How does a small helical protein hold on to a patch of exposed aromatic and aliphatic side chains bordered by small polar ones? It has to shield greasy surface from water without crowding it or stranding a polar group. The target here is a hydrophobic surface binding protein from Helotiales, possibly a single domain of it. All structures and binding outcomes below are computed, and none has been tested by experiment.

Target sequence: MVAIKNIFCFITAVTAATIYQRTPATILTDITTIDTNVNALTKAVDNYNGGFFDLLTVSSAESTLETSIKNAATDTANTSPLSSADSTNILNAINHLIPDIQQALDALVAKKTTFANAGVASTVEGDLANLKKETDTFGKNLLAISSSDVEPKLSATLSTIDNDFTNAEAAF

Starting binder: QFSFFSDDDKEFMASFIIIMSIIIDALDDDDVDDETRKKLIKLANRAIKIFRNWVEKKMEEMRKKQ

Folding the sequences together gives this model.
């Protein structure tokens, strides 16, 4: 009786794992979604001049970006180790993201006084810490599945992004 | 007194009241599906957090004017 239950749970787990298995194409789509959300955050922050509705837009754009990074980290955790070709494609996608991330961080720092006047400077600082943490988790999961030939380049690229977050945090 | 609050402060407070009224009216609609209802609740919570932080800053500023 116990053996039959164990066999059934094993078959179910194998079937579930197959159903939830992600592909490199899913990760590339996730990176495109992150880039879209990074640029939406930049636009919201650039438009923010102290009004409540614009601040609500910034807050919503930040939350959407956090969710897209969390989704990418989860999908990456459910992806089998990557080929060299797939690892290279993902590295190139991350490299394309870097200037857009820097632009968003610069926009946030440029509005520091405006956020402070609305009483939300500490909230924005917390948001930066959360975005950094979720990005680090995504990066760690990518490194864990990247091919050995790409892994050093990916690690260096992810360190650049982490440093950009650290610099933005220091400005707050 | 009313002179402590600038015109920008009054607009900030009015905007919060307006958005909360819109969200509450939308949540009171029985035809709203569960996914839209969850999004409205998240939006309301975000608006309240923004306004609470703003009020806390204004209360601190009022204490400094004593």
């Amino acid at each position: 009786m116990v053996a039959i239950k164990n066999i059934f749970c094993f078959i179910t787990a194998v079937t579930a794992a197959t159903i939830y298995q992600r592909t490199p194409a899913t990760i590339l789509t996730d990176i495109t979604t992150i880039d879209t959300n990074v640029n939406a955050l930049t636009k919201a922050v650039d438009n923010y001049n102290g009004g409540f509705f614009d601040l609500l837009t910034v807050s919503s754009a930040e939350s959407t970006l956090e969710t897209s990074i969390k989704n990418a980290a989860t999908d990456t955790a459910n992806t089998s180790p990557l080929s060299s070709a797939d690892s290279t494609n993902i590295l190139n996608a991350i490299n394309h993201l870097i200037p857009d991330i820097q632009q968003a961080l610069d926009a946030l720092v440029a509005k520091k006084t405006t956020f402070a006047n609305a009483g939300v400077a500490s909230t924005v600082e917390g948001d930066l810490a959360n975005l950094k943490k979720e990005t680090d988790t995504f990066g760690k999961n990518l490194l864990a599945i990247s091919s050995s030939d790409v892994e050093p380049k990916l690690s260096a690229t992810l360190s650049t992004i982490d440093n950009d977050f650290t610099n933005a945090e220091a400005a707050f | 007194q009313f002179s402590f609050f600038s015109d920008d402060d009054k607009e900030f407070m009015a905007s919060f009241i307006i958005i909360m009224s819109i969200i509450i009216d939308a949540l009171d609609d029985d035809d709203v599906d569960d996914e839209t209802r969850k999004k409205l609740i998240k939006l309301a919570n975000r608006a309240i957090k923004i306004f609470r932080n703003w009020v806390e800053k204004k209360m601190e500023e009022m204490r400094k004017k004593q």

Each candidate is made from, and compared with, the parent sequence, meaning the best design so far.

## Candidate 1

Asn53, in the binder's second helix, hydrogen-bonds to target Thr123. What happens with proline in place of Asn53?

Computed binding goes up, and this becomes the parent sequence. Pro53 rests against target Val120, while binder Lys57 loses a backbone hydrogen bond to target Ala116. Proline usually strains a helix, so the new nonpolar contact may outweigh that cost.

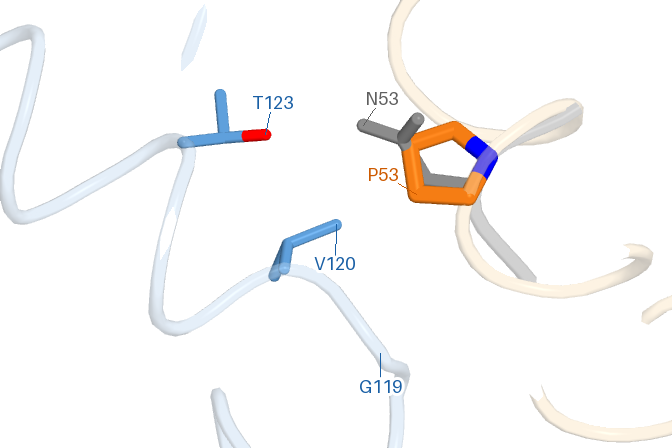
Proline in place of Asn53 near target Gly119, Val120 and Thr123, with the old side chain gray, the new one orange and the target blue. Here and below, any dashes link polar atoms that lie close in one sampled model; only those that persist from model to model count as bonds in the text.

## Candidate 2

Ser15, in the binder's first helix, lies against target Phe52 and Phe53, and Pro53 meets target Val120. How does glutamate in place of Ser15 fare alongside isoleucine in place of Pro53?

The pair is predicted to bind better and is carried forward. Glu15 hydrogen-bonds to the backbone of both phenylalanines, Ile53 touches target Gly119, and binder Ala47 gains target Leu56. Either backbone recognition or a more regular helix could be responsible.

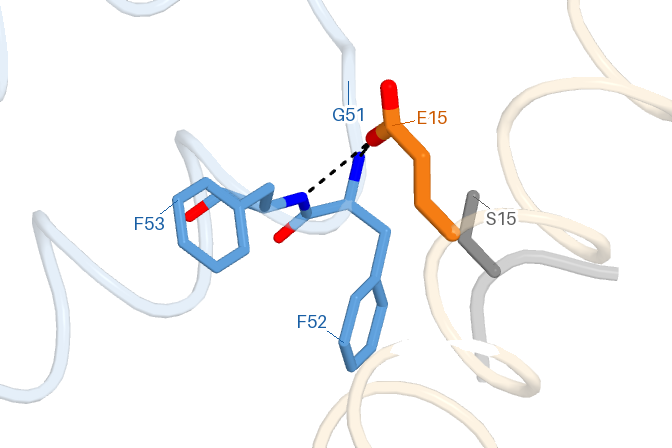
Glutamate in place of Ser15, with target Gly51, Phe52 and Phe53.

## Candidate 3

Binder Asp25 has no lasting target contact, whereas Ala47 sits against target Phe52 and Leu56. What follows from alanine in place of Asp25 and glutamine in place of Ala47?

Computed binding drops sharply, and no reliable complex emerges. Glutamine plausibly crowds a tight, greasy spot, although the two mutations are not separated.

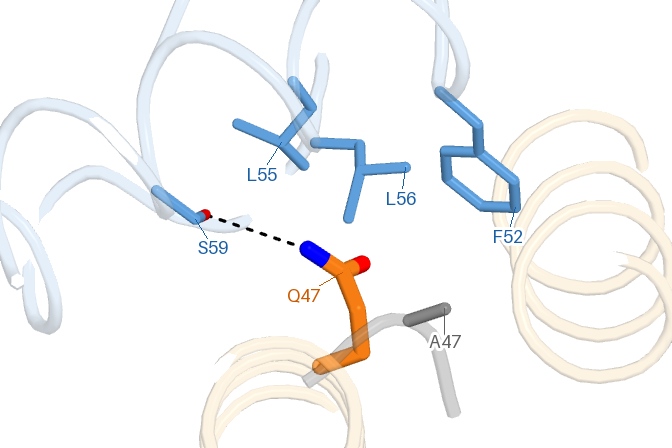
Glutamine in place of Ala47, with target Phe52, Leu55, Leu56 and Ser59.

## Candidate 4

Binder Phe12 covers target Gly51 and Phe52, and Trp54 meets target Ala118. What is the effect of leucine in place of Phe12 with phenylalanine in place of Trp54?

This candidate scores far below the parent sequence, and its placement is uncertain. Both side chains shrink, so lost coverage at either position could be the cause.

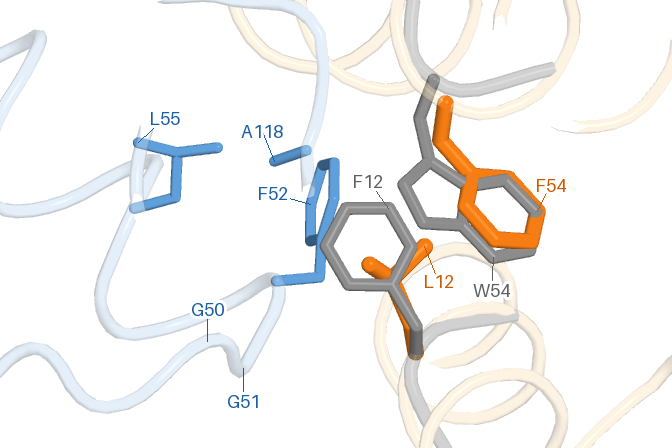
Leucine in place of Phe12 and phenylalanine in place of Trp54, overlaid on the earlier pose with target Gly50, Gly51, Phe52, Leu55 and Ala118.

## Candidate 5

Binder Glu15 bonds to the backbone of target Phe52 and Phe53, and Ile19 nestles against both residues. How does the complex respond to aspartate in place of Glu15 and tryptophan in place of Ile19?

It is predicted to bind much worse, with no dependable binding mode. Aspartate shortens the reach to the backbone, and tryptophan may be too bulky beside the target's rings.

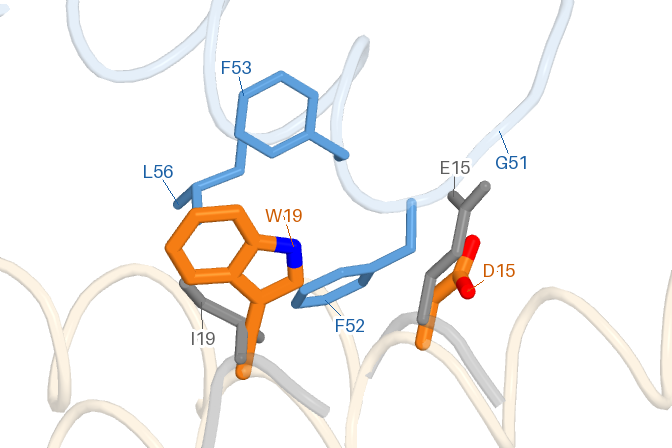
Tryptophan in place of Ile19 and aspartate in place of Glu15, with target Gly51, Phe52, Phe53 and Leu56.

## Candidate 6

Binder Lys57 lies along target Asn117 and Gly119, where a helix gives way to a loop. What does isoleucine in place of Lys57 do?

Computed binding goes down steeply. Ile57 only grazes target Gly119, and binder Glu15, Ile53 and Trp54 all lose packing. A short, branched side chain probably cannot follow this surface as lysine does.

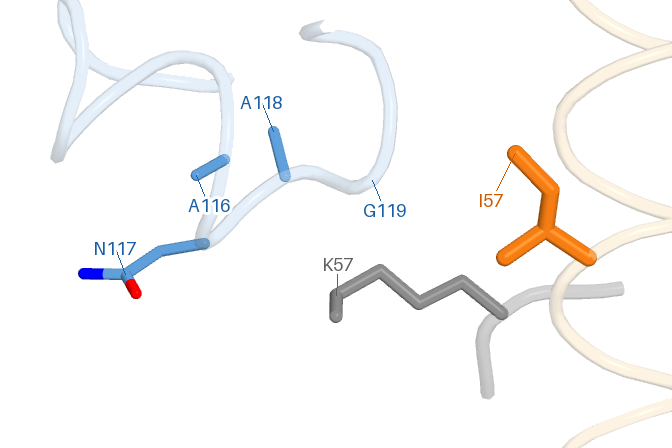
Isoleucine in place of Lys57, with target Ala116, Asn117, Ala118 and Gly119.

## Candidate 7

Binder Ile19 contacts target Phe52 and Phe53, Leu43 contacts Leu56, and Ile50 contacts Phe52, Leu55 and Leu56. What comes of valine in place of Ile19, isoleucine in place of Leu43 and alanine in place of Ile50?

The candidate scores well below the parent sequence and finds no trustworthy pose. Trimming side chains likely leaves gaps over the hydrophobic patch, but no single mutation can be blamed.

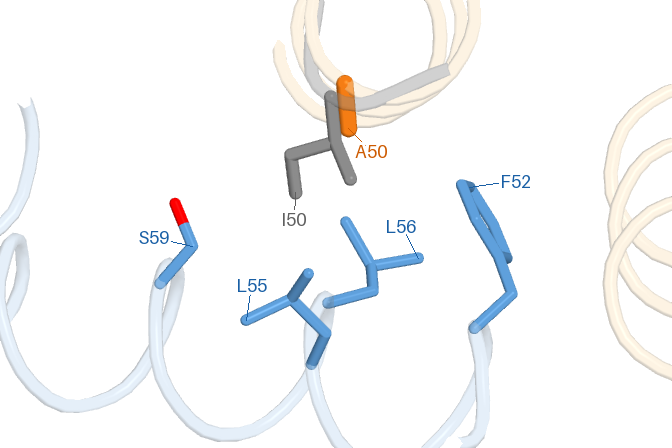
Alanine in place of Ile50, overlaid on the earlier pose with target Phe52, Leu55, Leu56 and Ser59.

## Candidate 8

Binder Glu15 bonds to the backbone of target Phe52 and Phe53, while Lys57 touches target Asn117 and Gly119. Where do aspartate in place of Glu15 and histidine in place of Lys57 leave the design?

Computed binding is about level, and the parent sequence stays. Asp15 touches both phenylalanines without the hydrogen bonds, and binder Ile53 leaves target Gly119. His57 bonds to the backbone of target Asn117 and meets Ala118 and Gly119, so gains and losses may cancel. Aspartate's acceptability here casts suspicion on the tryptophan in candidate 5.

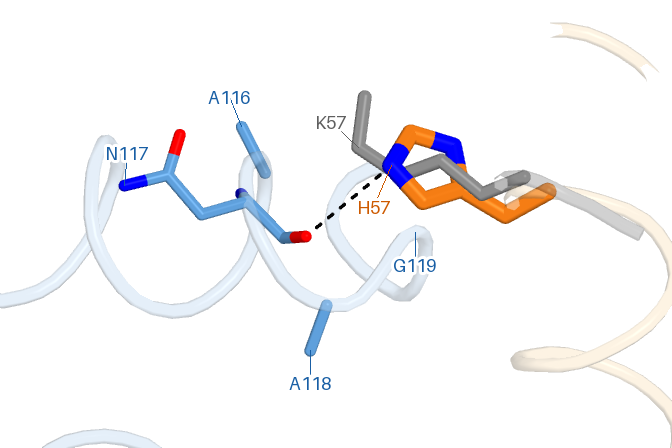
Histidine in place of Lys57, with target Ala116, Asn117, Ala118 and Gly119.

## Candidate 9

Binder Trp54 rests on target Ala118. What about phenylalanine in place of Trp54 on its own?

It is predicted to bind worse. Phe54 keeps no stable contact, presumably because the smaller ring falls short. Binder Ile53 gains target Val120, and Lys57 trades its packing for a backbone bond to target Asn117. The decline is milder than in candidate 4, suggesting that Leu12 also cost something there.

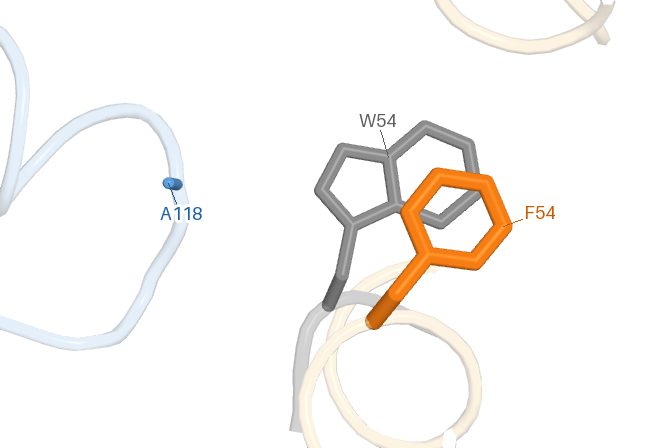
Phenylalanine in place of Trp54, with target Ala118.

## Candidate 10

Binder Ile50 touches target Phe52, Leu55 and Leu56, and Lys57 touches Asn117 and Gly119. How does leucine in place of Ile50 combine with isoleucine in place of Lys57?

Computed binding goes down. Leu50 exchanges target Phe52 for Ser59, Ile57 reaches only Gly119, and binder Glu15 and Ile53 lose packing. Ile57 alone fared worse still, hinting that leucine partly compensates.

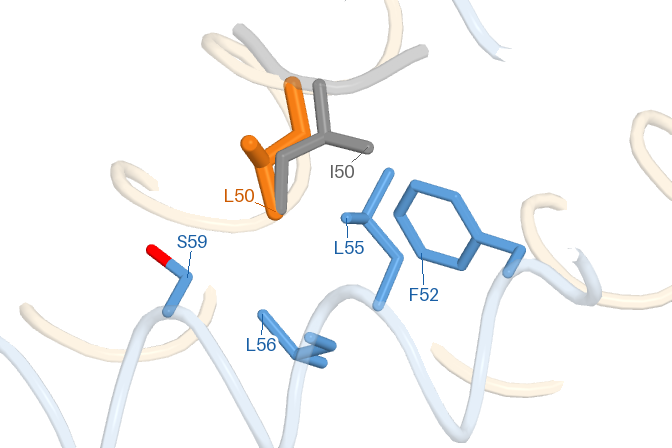
Leucine in place of Ile50, with target Phe52, Leu55, Leu56 and Ser59.

## Candidate 11

Binder Lys57 runs beside target Asn117 and Gly119. What results from arginine in place of Lys57, which keeps the charge?

The mutant scores far below the parent sequence. Yet Arg57 retains both contacts and adds a hydrogen bond to the backbone of target Asn117. The contacts do not explain this loss.

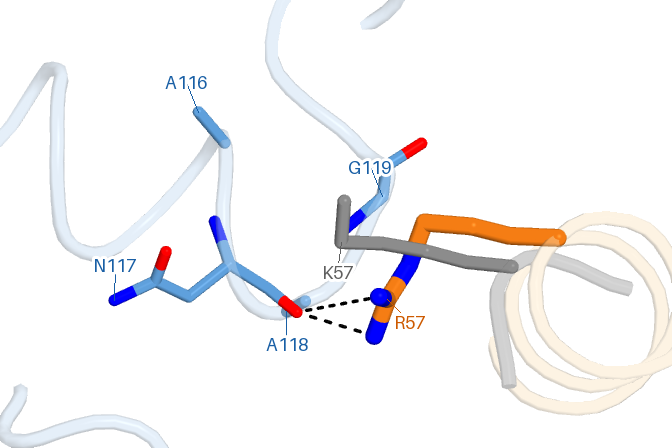
Arginine in place of Lys57, with target Ala116, Asn117, Ala118 and Gly119.

## Candidate 12

Binder Phe12 lies over target Gly51 and Phe52. What does the prediction make of glutamate in place of Phe12?

Computed binding falls a long way, and the binder cannot be placed with confidence. A carboxylate offers no aromatic packing and is probably costly to pull out of water here.

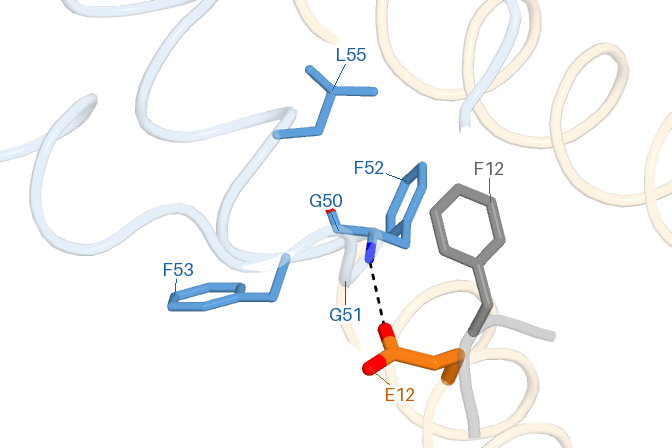
Glutamate in place of Phe12, with target Gly50, Gly51, Phe52, Phe53 and Leu55.

## Candidate 13

Binder Phe16 contacts target Phe52, and Trp54 contacts target Ala118. How do methionine in place of Phe16 and valine in place of Trp54 perform?

Together they are predicted to bind far worse. Met16 keeps its partner, but Val54 merely brushes target Leu55, Ala118 and Val120. Binder Ile53 and Lys57 lose contacts, though Ile50 gains target Ser59. Shrinking position 54 again looks costly, but methionine may contribute.

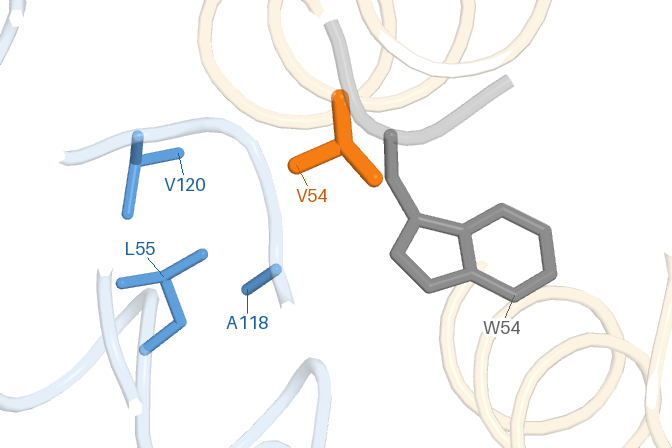
Valine in place of Trp54, with target Leu55, Ala118 and Val120.

## Candidate 14

Binder Ala26 has no regular target partner, Ile50 meets target Phe52, Leu55 and Leu56, and Lys57 meets Asn117 and Gly119. What happens with leucine in place of Ala26, leucine in place of Ile50 and methionine in place of Lys57?

Computed binding goes up, and all three mutations enter the parent sequence. Leu50 keeps the old partners and adds target Ser59, while Met57 adds Ala118. Leu26 still has no steady contact, and binder Glu15 loses packing on target Phe52. Methionine may offer lysine's flexible reach without its charge, but the credit cannot be divided.

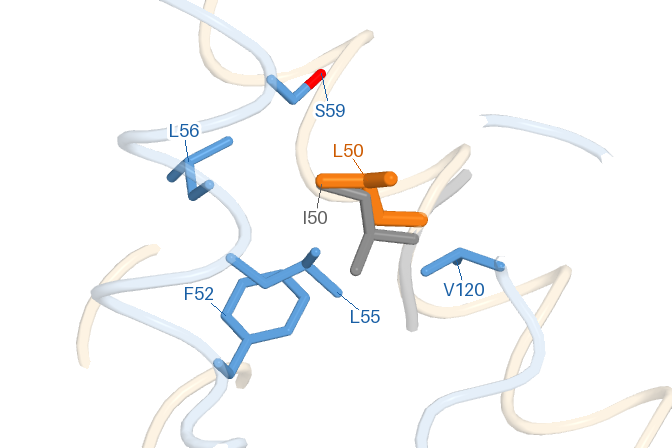
Leucine in place of Ile50, with target Phe52, Leu55, Leu56, Ser59 and Val120.

## Candidate 15

Binder Phe12 now touches target Gly51, Phe52 and Leu55. How does methionine in place of Phe12 compare?

It scores below the parent sequence. Met12 holds only target Phe52, although binder Glu15 regains packing there. Hydrophobicity alone seems insufficient, and a broad ring probably covers this surface better.

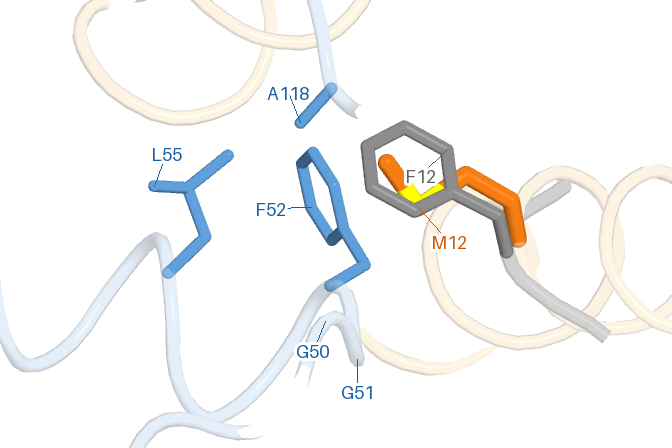
Methionine in place of Phe12, with target Gly50, Gly51, Phe52, Leu55 and Ala118.

## Candidate 16

Binder Ala47 faces target Phe52 and Leu56. What is the effect of asparagine in place of Ala47?

The candidate is predicted to bind much worse and has no convincing docked arrangement. As with glutamine earlier, a larger polar group likely fits poorly against these nonpolar residues.

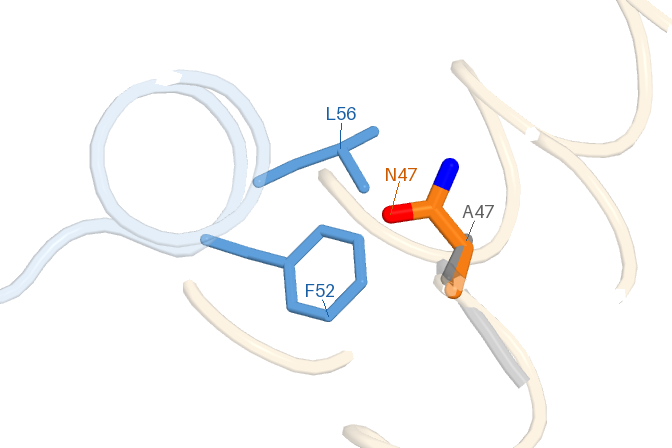
Asparagine in place of Ala47, overlaid on the earlier pose with target Phe52 and Leu56.

## Candidate 17

Binder Leu50 spans target Phe52, Leu55, Leu56 and Ser59. What does tyrosine in place of Leu50 bring?

Computed binding goes down markedly. Tyr50 hydrogen-bonds to target Ser59 and reaches Val120 and Thr123, but abandons Phe52 and Leu56. Binder Ile19 gains target Leu56, while Leu43 and Arg46 lose packing. The new bond apparently cannot repay the disturbed hydrophobic center.

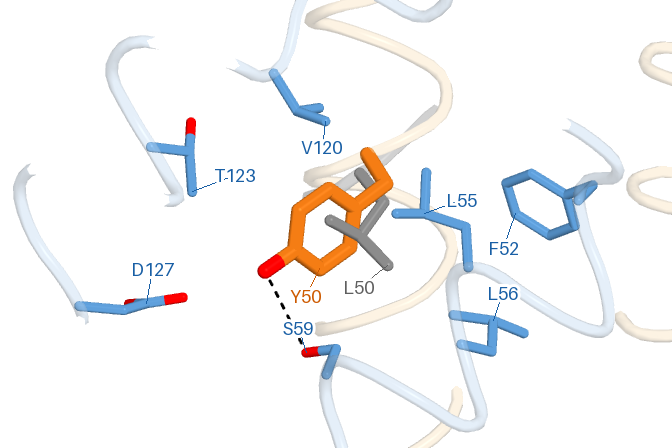
Tyrosine in place of Leu50, with target Phe52, Leu55, Leu56, Ser59, Val120, Thr123 and Asp127.

## Candidate 18

Binder Arg46 lies along target Leu56, Ser59 and Ser60 and hydrogen-bonds to Ser60 and Ser63. Ile53 only skims target Gly119, Val120 and Thr123. What follows from isoleucine in place of Arg46 and proline in place of Ile53?

The pair scores far below the parent sequence. Ile46 retains only target Leu56, and Pro53 makes faint contact. Binder Lys42 picks up target Ser63 and Phe12 gains Ala118, but Ala47 and Met57 lose packing. Proline was acceptable earlier, so losing arginine's hydrogen bonds is the likelier, though unproven, cause.

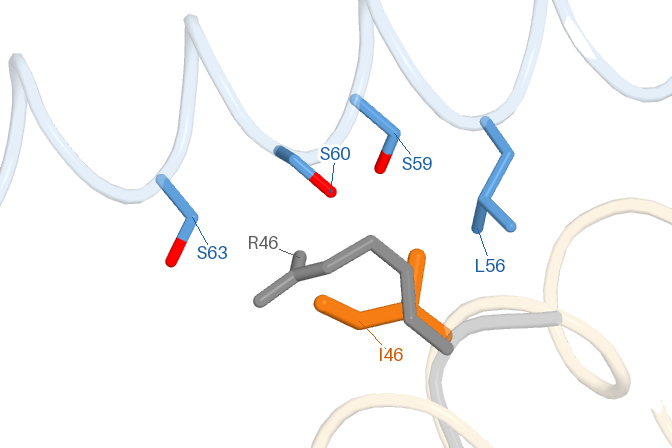
Isoleucine in place of Arg46, with target Leu56, Ser59, Ser60 and Ser63.

## What the target wants

Candidate 14 is the best design overall. It has a confidently modelled interface and is predicted to bind far better than the start, carrying Glu15, Leu26, Leu50, Ile53 and Met57.

Final binder: QFSFFSDDDKEFMAEFIIIMSIIIDLLDDDDVDDETRKKLIKLANRAIKLFRIWVEMKMEEMRKKQ

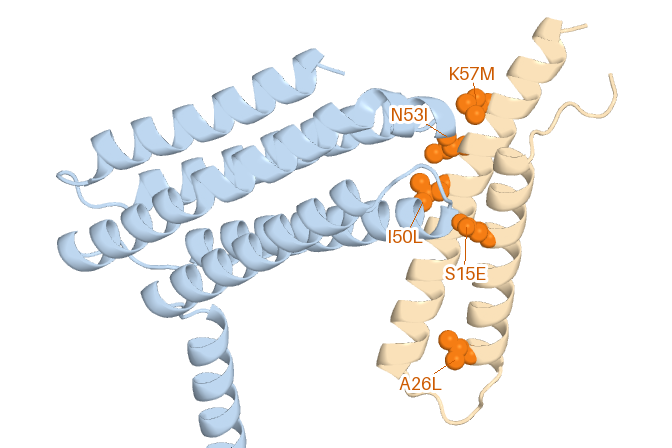
The final complex, with the target pale blue, the binder pale orange and side chains that differ from the start as orange spheres.

The predictions favor close nonpolar packing around target Phe52, Phe53, Leu55 and Leu56. The binder supplies an aromatic ring at position 12, a small alanine at 47 and medium aliphatic side chains at 19, 43 and 50, supported by Phe16, Ile18 and Phe51. Near target Asn117 to Gly119, they favor tryptophan at binder position 54 and a flexible, unbranched chain such as methionine at 57.

Polar groups appear best suited to the margins, with binder Glu15 reaching the target backbone and Arg46 the serines, though neither is tested alone. The predictions argue against glutamate at 12, larger polar residues at 47, tyrosine at 50, smaller side chains at 54, and isoleucine or arginine at 57. An extra hydrogen bond does not by itself promise better computed binding.